Client: My target is Ycf54, and my binder is a nanobody. How does the starting design sit on it?

Target sequence: MIIKKSKLSNDEKFVAKYYFVAASNKFLLLSEPLEEILRERVQHYKRIKKPIDFWLLRSPAFLQSEQMKEFKDSLANDCCAIVSTQQSFIVWLKLRLNHVAKGEFFAPTLDIPKPLSFDAKS

Starting nanobody: QVQLVESGGGLVQAGGSLRLSCAASGRGSSLYTMGWFRQAPGKEREFVAAILLDGITTYYADSVKGRFTISRDNAKNTVYLQMNSLKPEDTAVYYCAASPFFGPELRGPEDYHYWGQGTQVTVSS

Structure prediction before any mutation:
């Protein structure tokens, strides 16, 4: 549930729920079905003039959090994730993609201060 | 693979304007995050601006906010950097860059996988 919508400044924060699928960089980046899915969704969003609410993150920082500790133990070392605030999209992705793990988290929190941040390449 | 070709650099007096262009080609390039970086002599390459695949979501370095505008033309697969109110401190080689990833944290050069050759912008006082 999205908690509240107030006028934002750089210092104001909403805590929201984010949904994701994660898999190895190799699998997700080379997945022909994912590429087509993302292309079609971007084209649809452009047609209806909707701001992007899904992201493709390299080595997402949230996976290193305490919220994700047990989840991370089940993942490969070299991961990326599709993240969205739209649960239905992520549920749909899980049904369509093999070898992905699905999860969710709340952010911003002390544990996950930046929900969409990347790790530096390592 | 993606290829990036910049154009539009040159010499301009302080207070003037320039528009840089970056033509992108290659499979999947329309999905890529596109960015501009710049590098002055003796300094590290620094982030200037980025635009996401939606052509709407943009990010700017604080030093250029209000003066520079990044935009994207889907039909031409081209990204633009409109630079207004130019200052001598803006003098640099400007590079176009692309990444298959997209999110608000793509500000480091290491986040971008493809690079153009660069175009020189010189702002005289």
């Amino acid at each position: 549930m999205i908690i509240k919508k107030s006028k934002l400044s750089n210092d104001e924060k909403f805590v929201a729920k984010y949904y994701f699928v994660a898999a190895s960089n190799k699998f997700l980046l080379l997945s022909e079905p994912l590429e087509e899915i993302l292309r079609e969704r971007v084209q649809h969003y452009k047609r209806i003039k909707k701001p992007i609410d899904f992201w493709l993150l390299r080595s997402p920082a949230f996976l290193q959090s305490e919220q994700m500790k047990e989840f991370k133990d089940s993942l490969a070392n070299d991961c990326c994730a599709i993240v969205s605030t739209q649960q239905s999209f992520i549920v749909w992705l899980k049904l369509r993609l093999n070898h992905v793990a699905k999860g969710e988290f709340f952010a911003p929190t002390l544990d996950i201060p930046k929900p969409l941040s990347f790790d530096a390449k390592s | 693979q993606v290829q990036l070709v910049e154009s539009g650099g040159g010499l301009v007096q302080a207070g003037g304007s320039l528009r840089l262009s970056c033509a992108a080609s290659g499979r999947g390039s329309s999905l890529y995050t596109m960015g501009w970086f710049r590098q002055a002599p003796g300094k590290e390459r620094e982030f200037v601006a980025a635009i996401l695949l939606d052509g709407i979501t943009t990010y700017y370095a604080d030093s250029v906010k209000g003066r520079f505008t990044i935009s994207r033309d889907n039909a031409k697969n081209t990204v633009y950097l409109q630079m207004n109110s130019l200052k001598p401190e803006d003098t640099a080689v400007y590079y176009c860059a692309a990444s298959p990833f997209f999110g608000p944290e793509l500000r480091g050069p290491e986040d971008y996988h493809y690079w153009g050759q660069g175009t020189q912008v010189t702002v005289s006082s």

Consultant: The structures and binding effects here all come from prediction rather than measurement. Numbering is sequential along each chain.

The binder's CDR3 makes most of the contacts. F101 nestles among target L29, L56, L57, R58, C80 and F118. F102 lies along the target strand F54, W55 and L56, forming a backbone-to-backbone hydrogen bond with L56. Binder P104, E105 and L106 meet target loop residues L116, S117 and F118, respectively. Target R58 hydrogen-bonds to the backbone of binder E110 and forms a salt bridge with D111. In CDR1, L31 touches target R39; in CDR2, L53 and D54 touch target V42 and I52. This design is our current lead.

Client: With G103S and E105T in CDR3, would you expect a stronger or weaker binder?

Consultant: Much weaker, with no reliable predicted pose. G103 only grazes target W55, L57 and F118, while E105 rests on S117. The loop may need glycine's flexibility, but either substitution could be responsible.

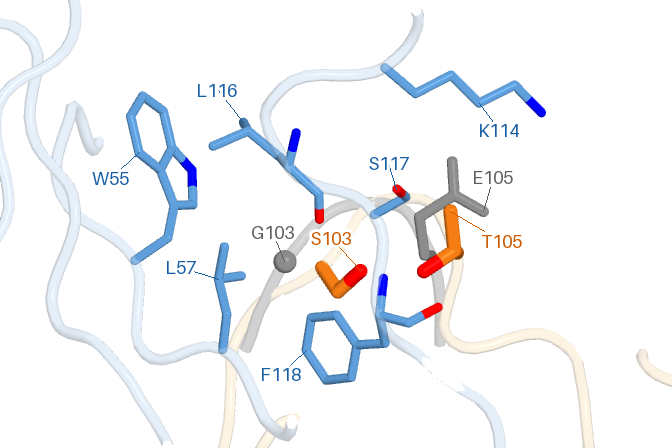
G103S and E105T overlaid on the earlier pose near target W55, S117 and F118, with old side chains gray, new ones orange and target residues blue. Here and below, any dashes link polar atoms that lie close in one sampled model; the description keeps to bonds found in a majority of the models.

Client: If P100V and P104L were the only differences from the current lead, would binding remain the same?

Consultant: No, predicted binding drops sharply, and no clear pose emerges. P100 skims target L56 and P104 lies against L116. Losing both rigid prolines may loosen CDR3.

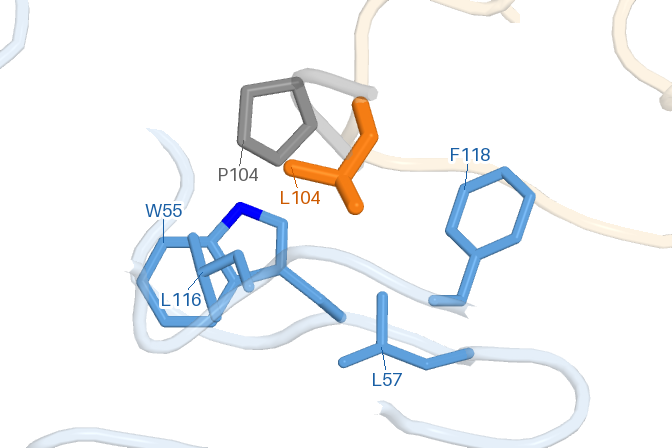
P104L near target W55, L57, L116 and F118.

Client: Tell me if L53W with F101N compromises binding.

Consultant: Yes, the predicted binding is weaker. Small, polar N101 keeps only a glancing contact with target L56, giving up phenylalanine's largely hydrophobic seat. The binder docks differently, with W53 leaving target V42 for R58 and F118.

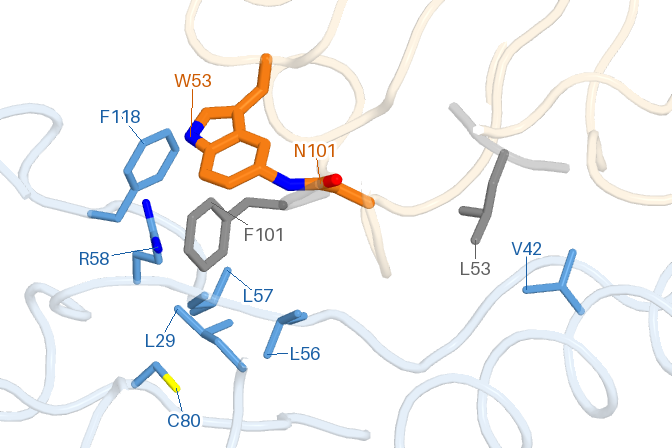
F101N and L53W with target L29, V42, L56, R58 and F118.

Client: Can you tell me whether L53Y with F101W damages the interface?

Consultant: Yes, binding likely suffers badly, and the pose becomes uncertain. Tryptophan may be too bulky for F101's place around target L56 and L57, or tyrosine may suit V42 poorly.

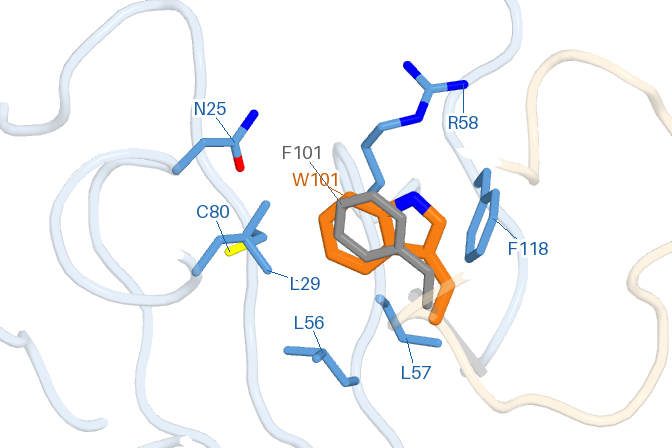
F101W among target L29, L56, L57, R58 and C80.

Client: Would F102D with L106I give a stronger or weaker binder?

Consultant: Far weaker in the prediction, without a dependable pose. Aspartate puts a charge where a ring covered target F54, W55 and L56, which is probably costly. Isoleucine also reshapes the side chain facing target F118.

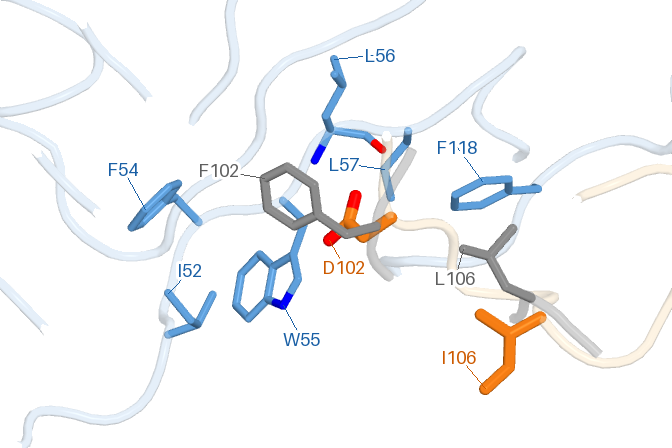
F102D and L106I overlaid on the earlier pose beside target F54, W55, L56 and F118.

Client: With just L31E and D54V, would binding stay the same?

Consultant: No, it is predicted to fall steeply, with no settled pose. Glutamate might seem suited to target R39, and valine to target I52, so the old contacts offer no clear explanation.

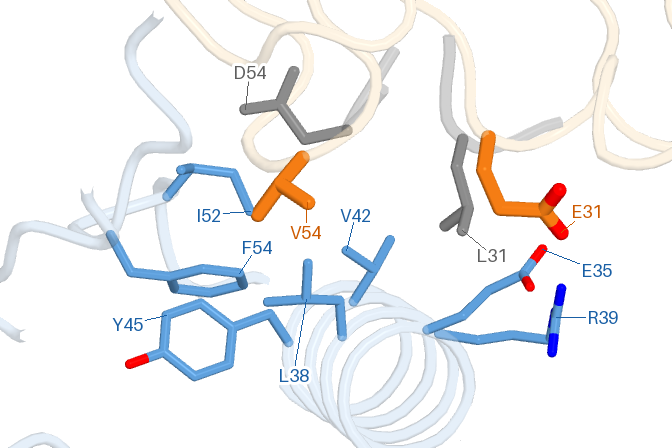
L31E and D54V overlaid on the earlier pose near target E35, R39 and I52.

Client: Tell me whether P100Y with P104S compromises binding.

Consultant: Yes, computed binding declines. Y100, like the proline, hardly reaches target L56. S104 trades packing on target L116 for a hydrogen bond to its backbone, while binder F101 and L106 both lose target F118. The new bond apparently cannot repay the lost packing.

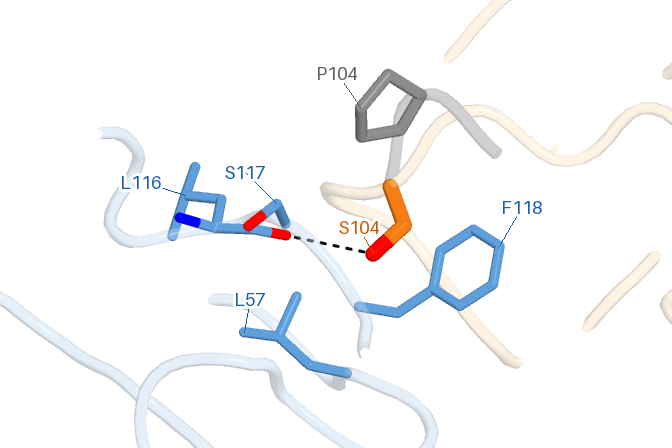
P104S near target L116, S117 and F118, with the old binder overlaid on the new pose.

Client: Do L52F and L53F in CDR2 damage the interface?

Consultant: No, they likely benefit binding. Position 52 goes from no steady contact to brushing target I52, F53 keeps leucine's contact with V42, and binder D111 gains target F118. The rings may fill this hydrophobic patch better. This variant becomes the current lead.

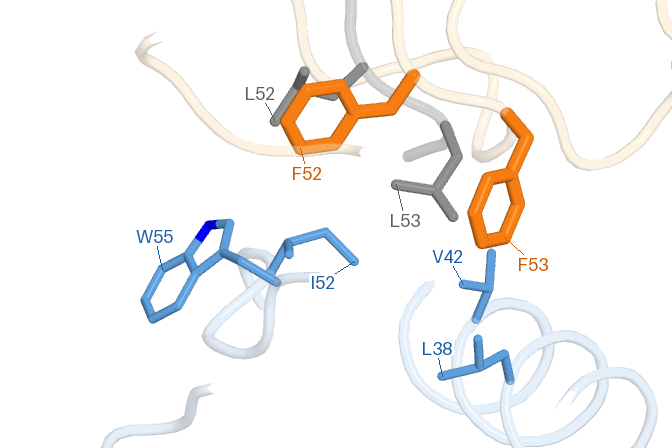
L52F and L53F beside target L38, V42, I52 and W55.

Client: Would adding F53W and P104I make that binder stronger or weaker?

Consultant: Much weaker, by prediction, and no convincing pose remains. In the current lead, F53 sits on target V42, and P104 on W55 and L116. Both substitutions stay hydrophobic, so shape or loop rigidity may be the problem.

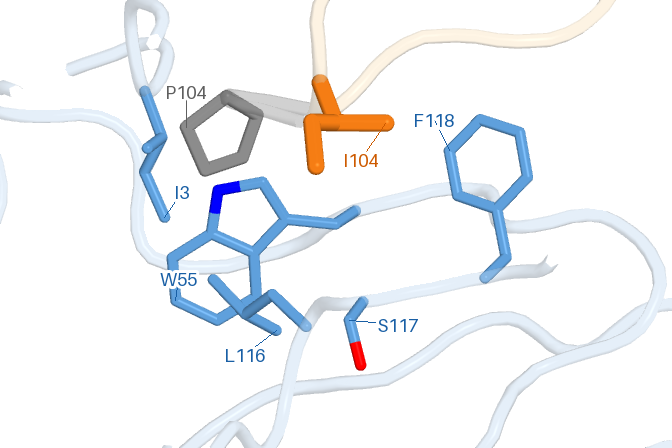
P104I near target W55, L116 and F118.

Client: If only P100K and L106M changed, would binding remain the same?

Consultant: No, it is expected to increase. K100 keeps proline's contact with target L29, plausibly through its hydrocarbon stem, and M106 stays on F118. CDR1 contacts shift: S30 packs against and hydrogen-bonds to target E35, Y32 gains target L38, and L31 releases E35 and R39. Binder E105 also leaves target S117. Neither substitution can be credited alone, and both enter the current lead.

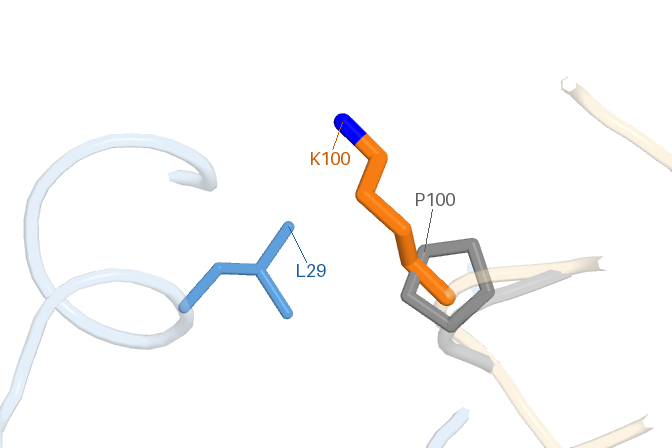
P100K beside target L29.

Client: Tell me if S30N with F102L compromises binding.

Consultant: Yes, severely in the model, which finds no firm pose. Leucine may not replace F102's broad contact, now spanning target L38, F54, W55 and L56. Asparagine could also upset the bond from S30 to target E35.

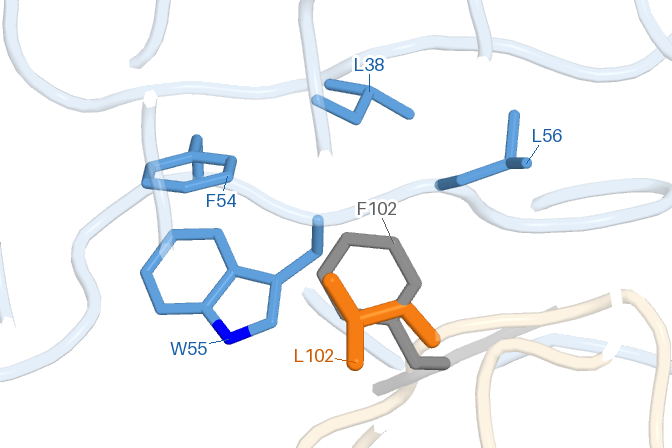
F102L with target L38, F54, W55 and L56.

Client: Can you say whether F53Y with F102S damages the interface?

Consultant: Yes, binding likely suffers greatly, leaving the pose unresolved. Serine removes the ring from the target strand, and tyrosine brings a hydroxyl toward target L38 and V42, where F53 sits. Both patches probably prefer nonpolar partners.

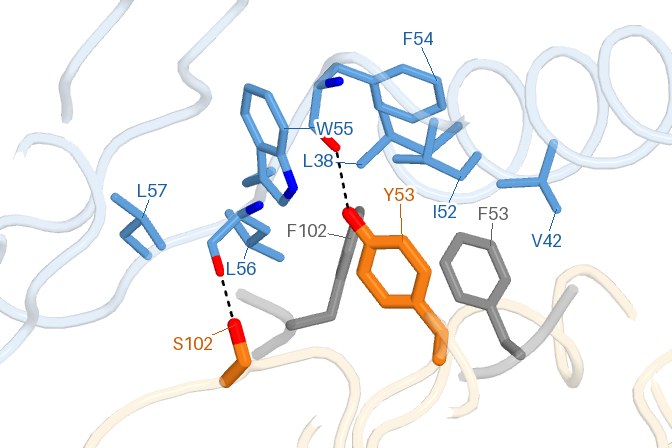
F102S and F53Y near target L38, V42, F54, W55 and L56.

Client: Is the binder stronger or weaker with D54S and F101Q?

Consultant: It is predicted to be far weaker, with no trustworthy pose. Polar glutamine is probably a poor substitute for the ring among target L29, L56 and L57. D54 may matter too: it now packs against target V42, and its backbone hydrogen-bonds to K46.

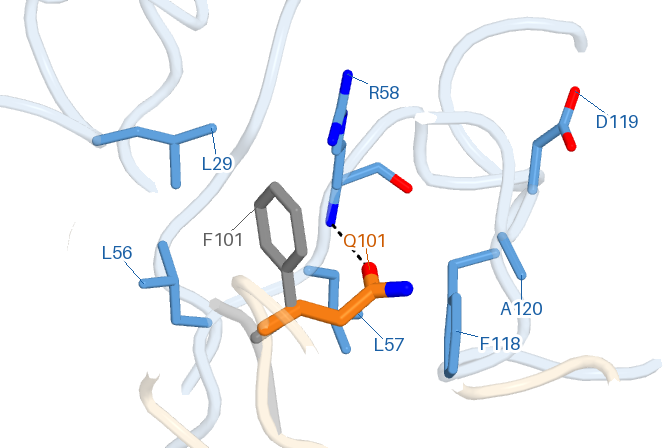
F101Q near target L29, L56, L57, R58 and F118.

Client: Would binding remain the same with only F53N and D54N?

Consultant: No, modelled binding decreases greatly. The pose shifts, N53 loses target L38 and scarcely meets V42, and N54 merely grazes V42, K46 and I52, without the backbone bond. Binder S30 loses target E35 too. CDR2's hold on these helical residues appears important.

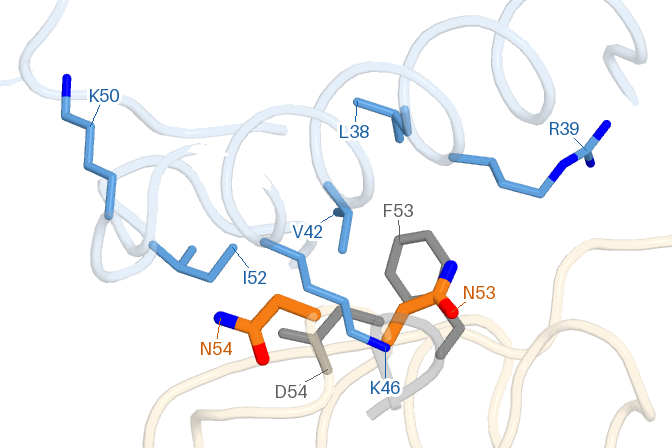
F53N and D54N near target L38, V42, K46 and I52.

Client: Tell me whether F53S with F102I compromises binding.

Consultant: Yes, the predicted loss is large. I102 keeps the strand contacts and backbone bond, but both new residues lose target L38, and S53 only skims V42. Binder Y32, I56 and K100 lose target L56, K46 and L29, respectively, although S30 gains a backbone bond to E35. Strand pairing alone seems insufficient.

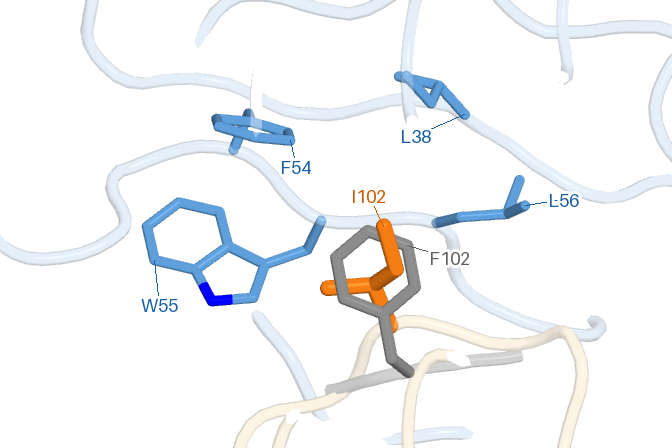
F102I with target L38, F54, W55 and L56.

Client: Do F101V and F102L together damage the interface?

Consultant: Yes, binding likely suffers heavily, and no pose is well supported. Both rings flanking target L56 give way to smaller hydrophobic groups, suggesting that size and shape matter as well as hydrophobicity.

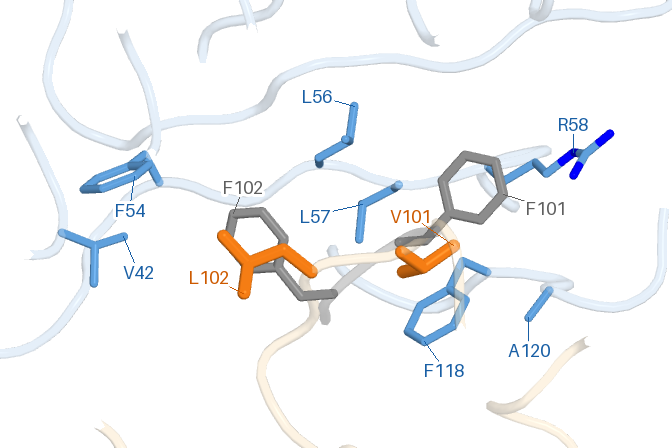
F101V and F102L near target F54, L56, L57 and R58.

Client: With S30P and M106L, would you call the binder stronger or weaker?

Consultant: Stronger, as predicted. P30 keeps the packing on target E35 without serine's hydrogen bond, and may stiffen CDR1. The restored L106 still meets target F118. Binder F52 gains target W55, E105 regains S117, and D111 regains its salt bridge to R58, while F101 loses F118 and E110 loses its bond to R58. Both substitutions join the current lead.

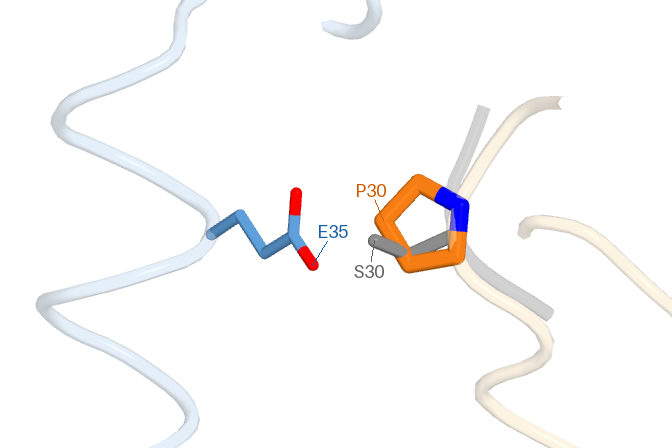
S30P beside target E35.

Client: If Y32K and F102G were the only differences, would binding remain the same?

Consultant: No, computed binding falls drastically, with no credible pose. Binder Y32 and F102 both cover target L38 and L56. A charged lysine and a glycine with no side chain probably leave that surface poorly matched.

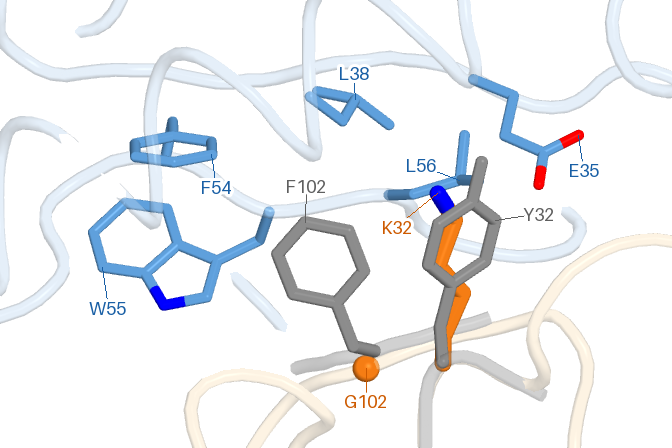
Y32K and F102G overlaid on the earlier pose near target L38, F54, W55 and L56.

Client: Which design is best overall?

Consultant: The one carrying S30P, L52F, L53F and P100K, with position 106 back to leucine. It is predicted to bind far better than the start, with a confidently modelled interface.

Final nanobody: QVQLVESGGGLVQAGGSLRLSCAASGRGSPLYTMGWFRQAPGKEREFVAAIFFDGITTYYADSVKGRFTISRDNAKNTVYLQMNSLKPEDTAVYYCAASKFFGPELRGPEDYHYWGQGTQVTVSS

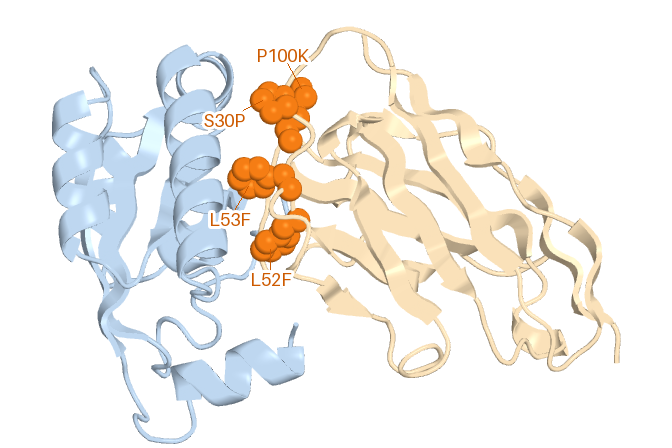
The final complex, with the target pale blue, the binder pale orange and side chains that differ from the start as orange spheres.

Client: What does this target want from a binder?

Consultant: Substitutions always came in pairs, so individual preferences are inferences. The predictions favor phenylalanines at binder 101 and 102, one among target L29, L56, L57, R58 and C80, the other covering L38 and pairing with the strand at L56. Around them, they favor Y32 on target L38 and L56, F52 on W55, F53 on L38 and V42, and D54 by V42 and K46.

They also favor keeping binder G103 and P104 to shape CDR3, leucine or methionine at 106 against target F118, and acidic D111 opposite R58. Proline suits position 30, and lysine suits 100. Avoid replacing either central phenylalanine, removing P104, or putting small polar residues, tyrosine or tryptophan at 53: every variant that did so is predicted to bind more weakly.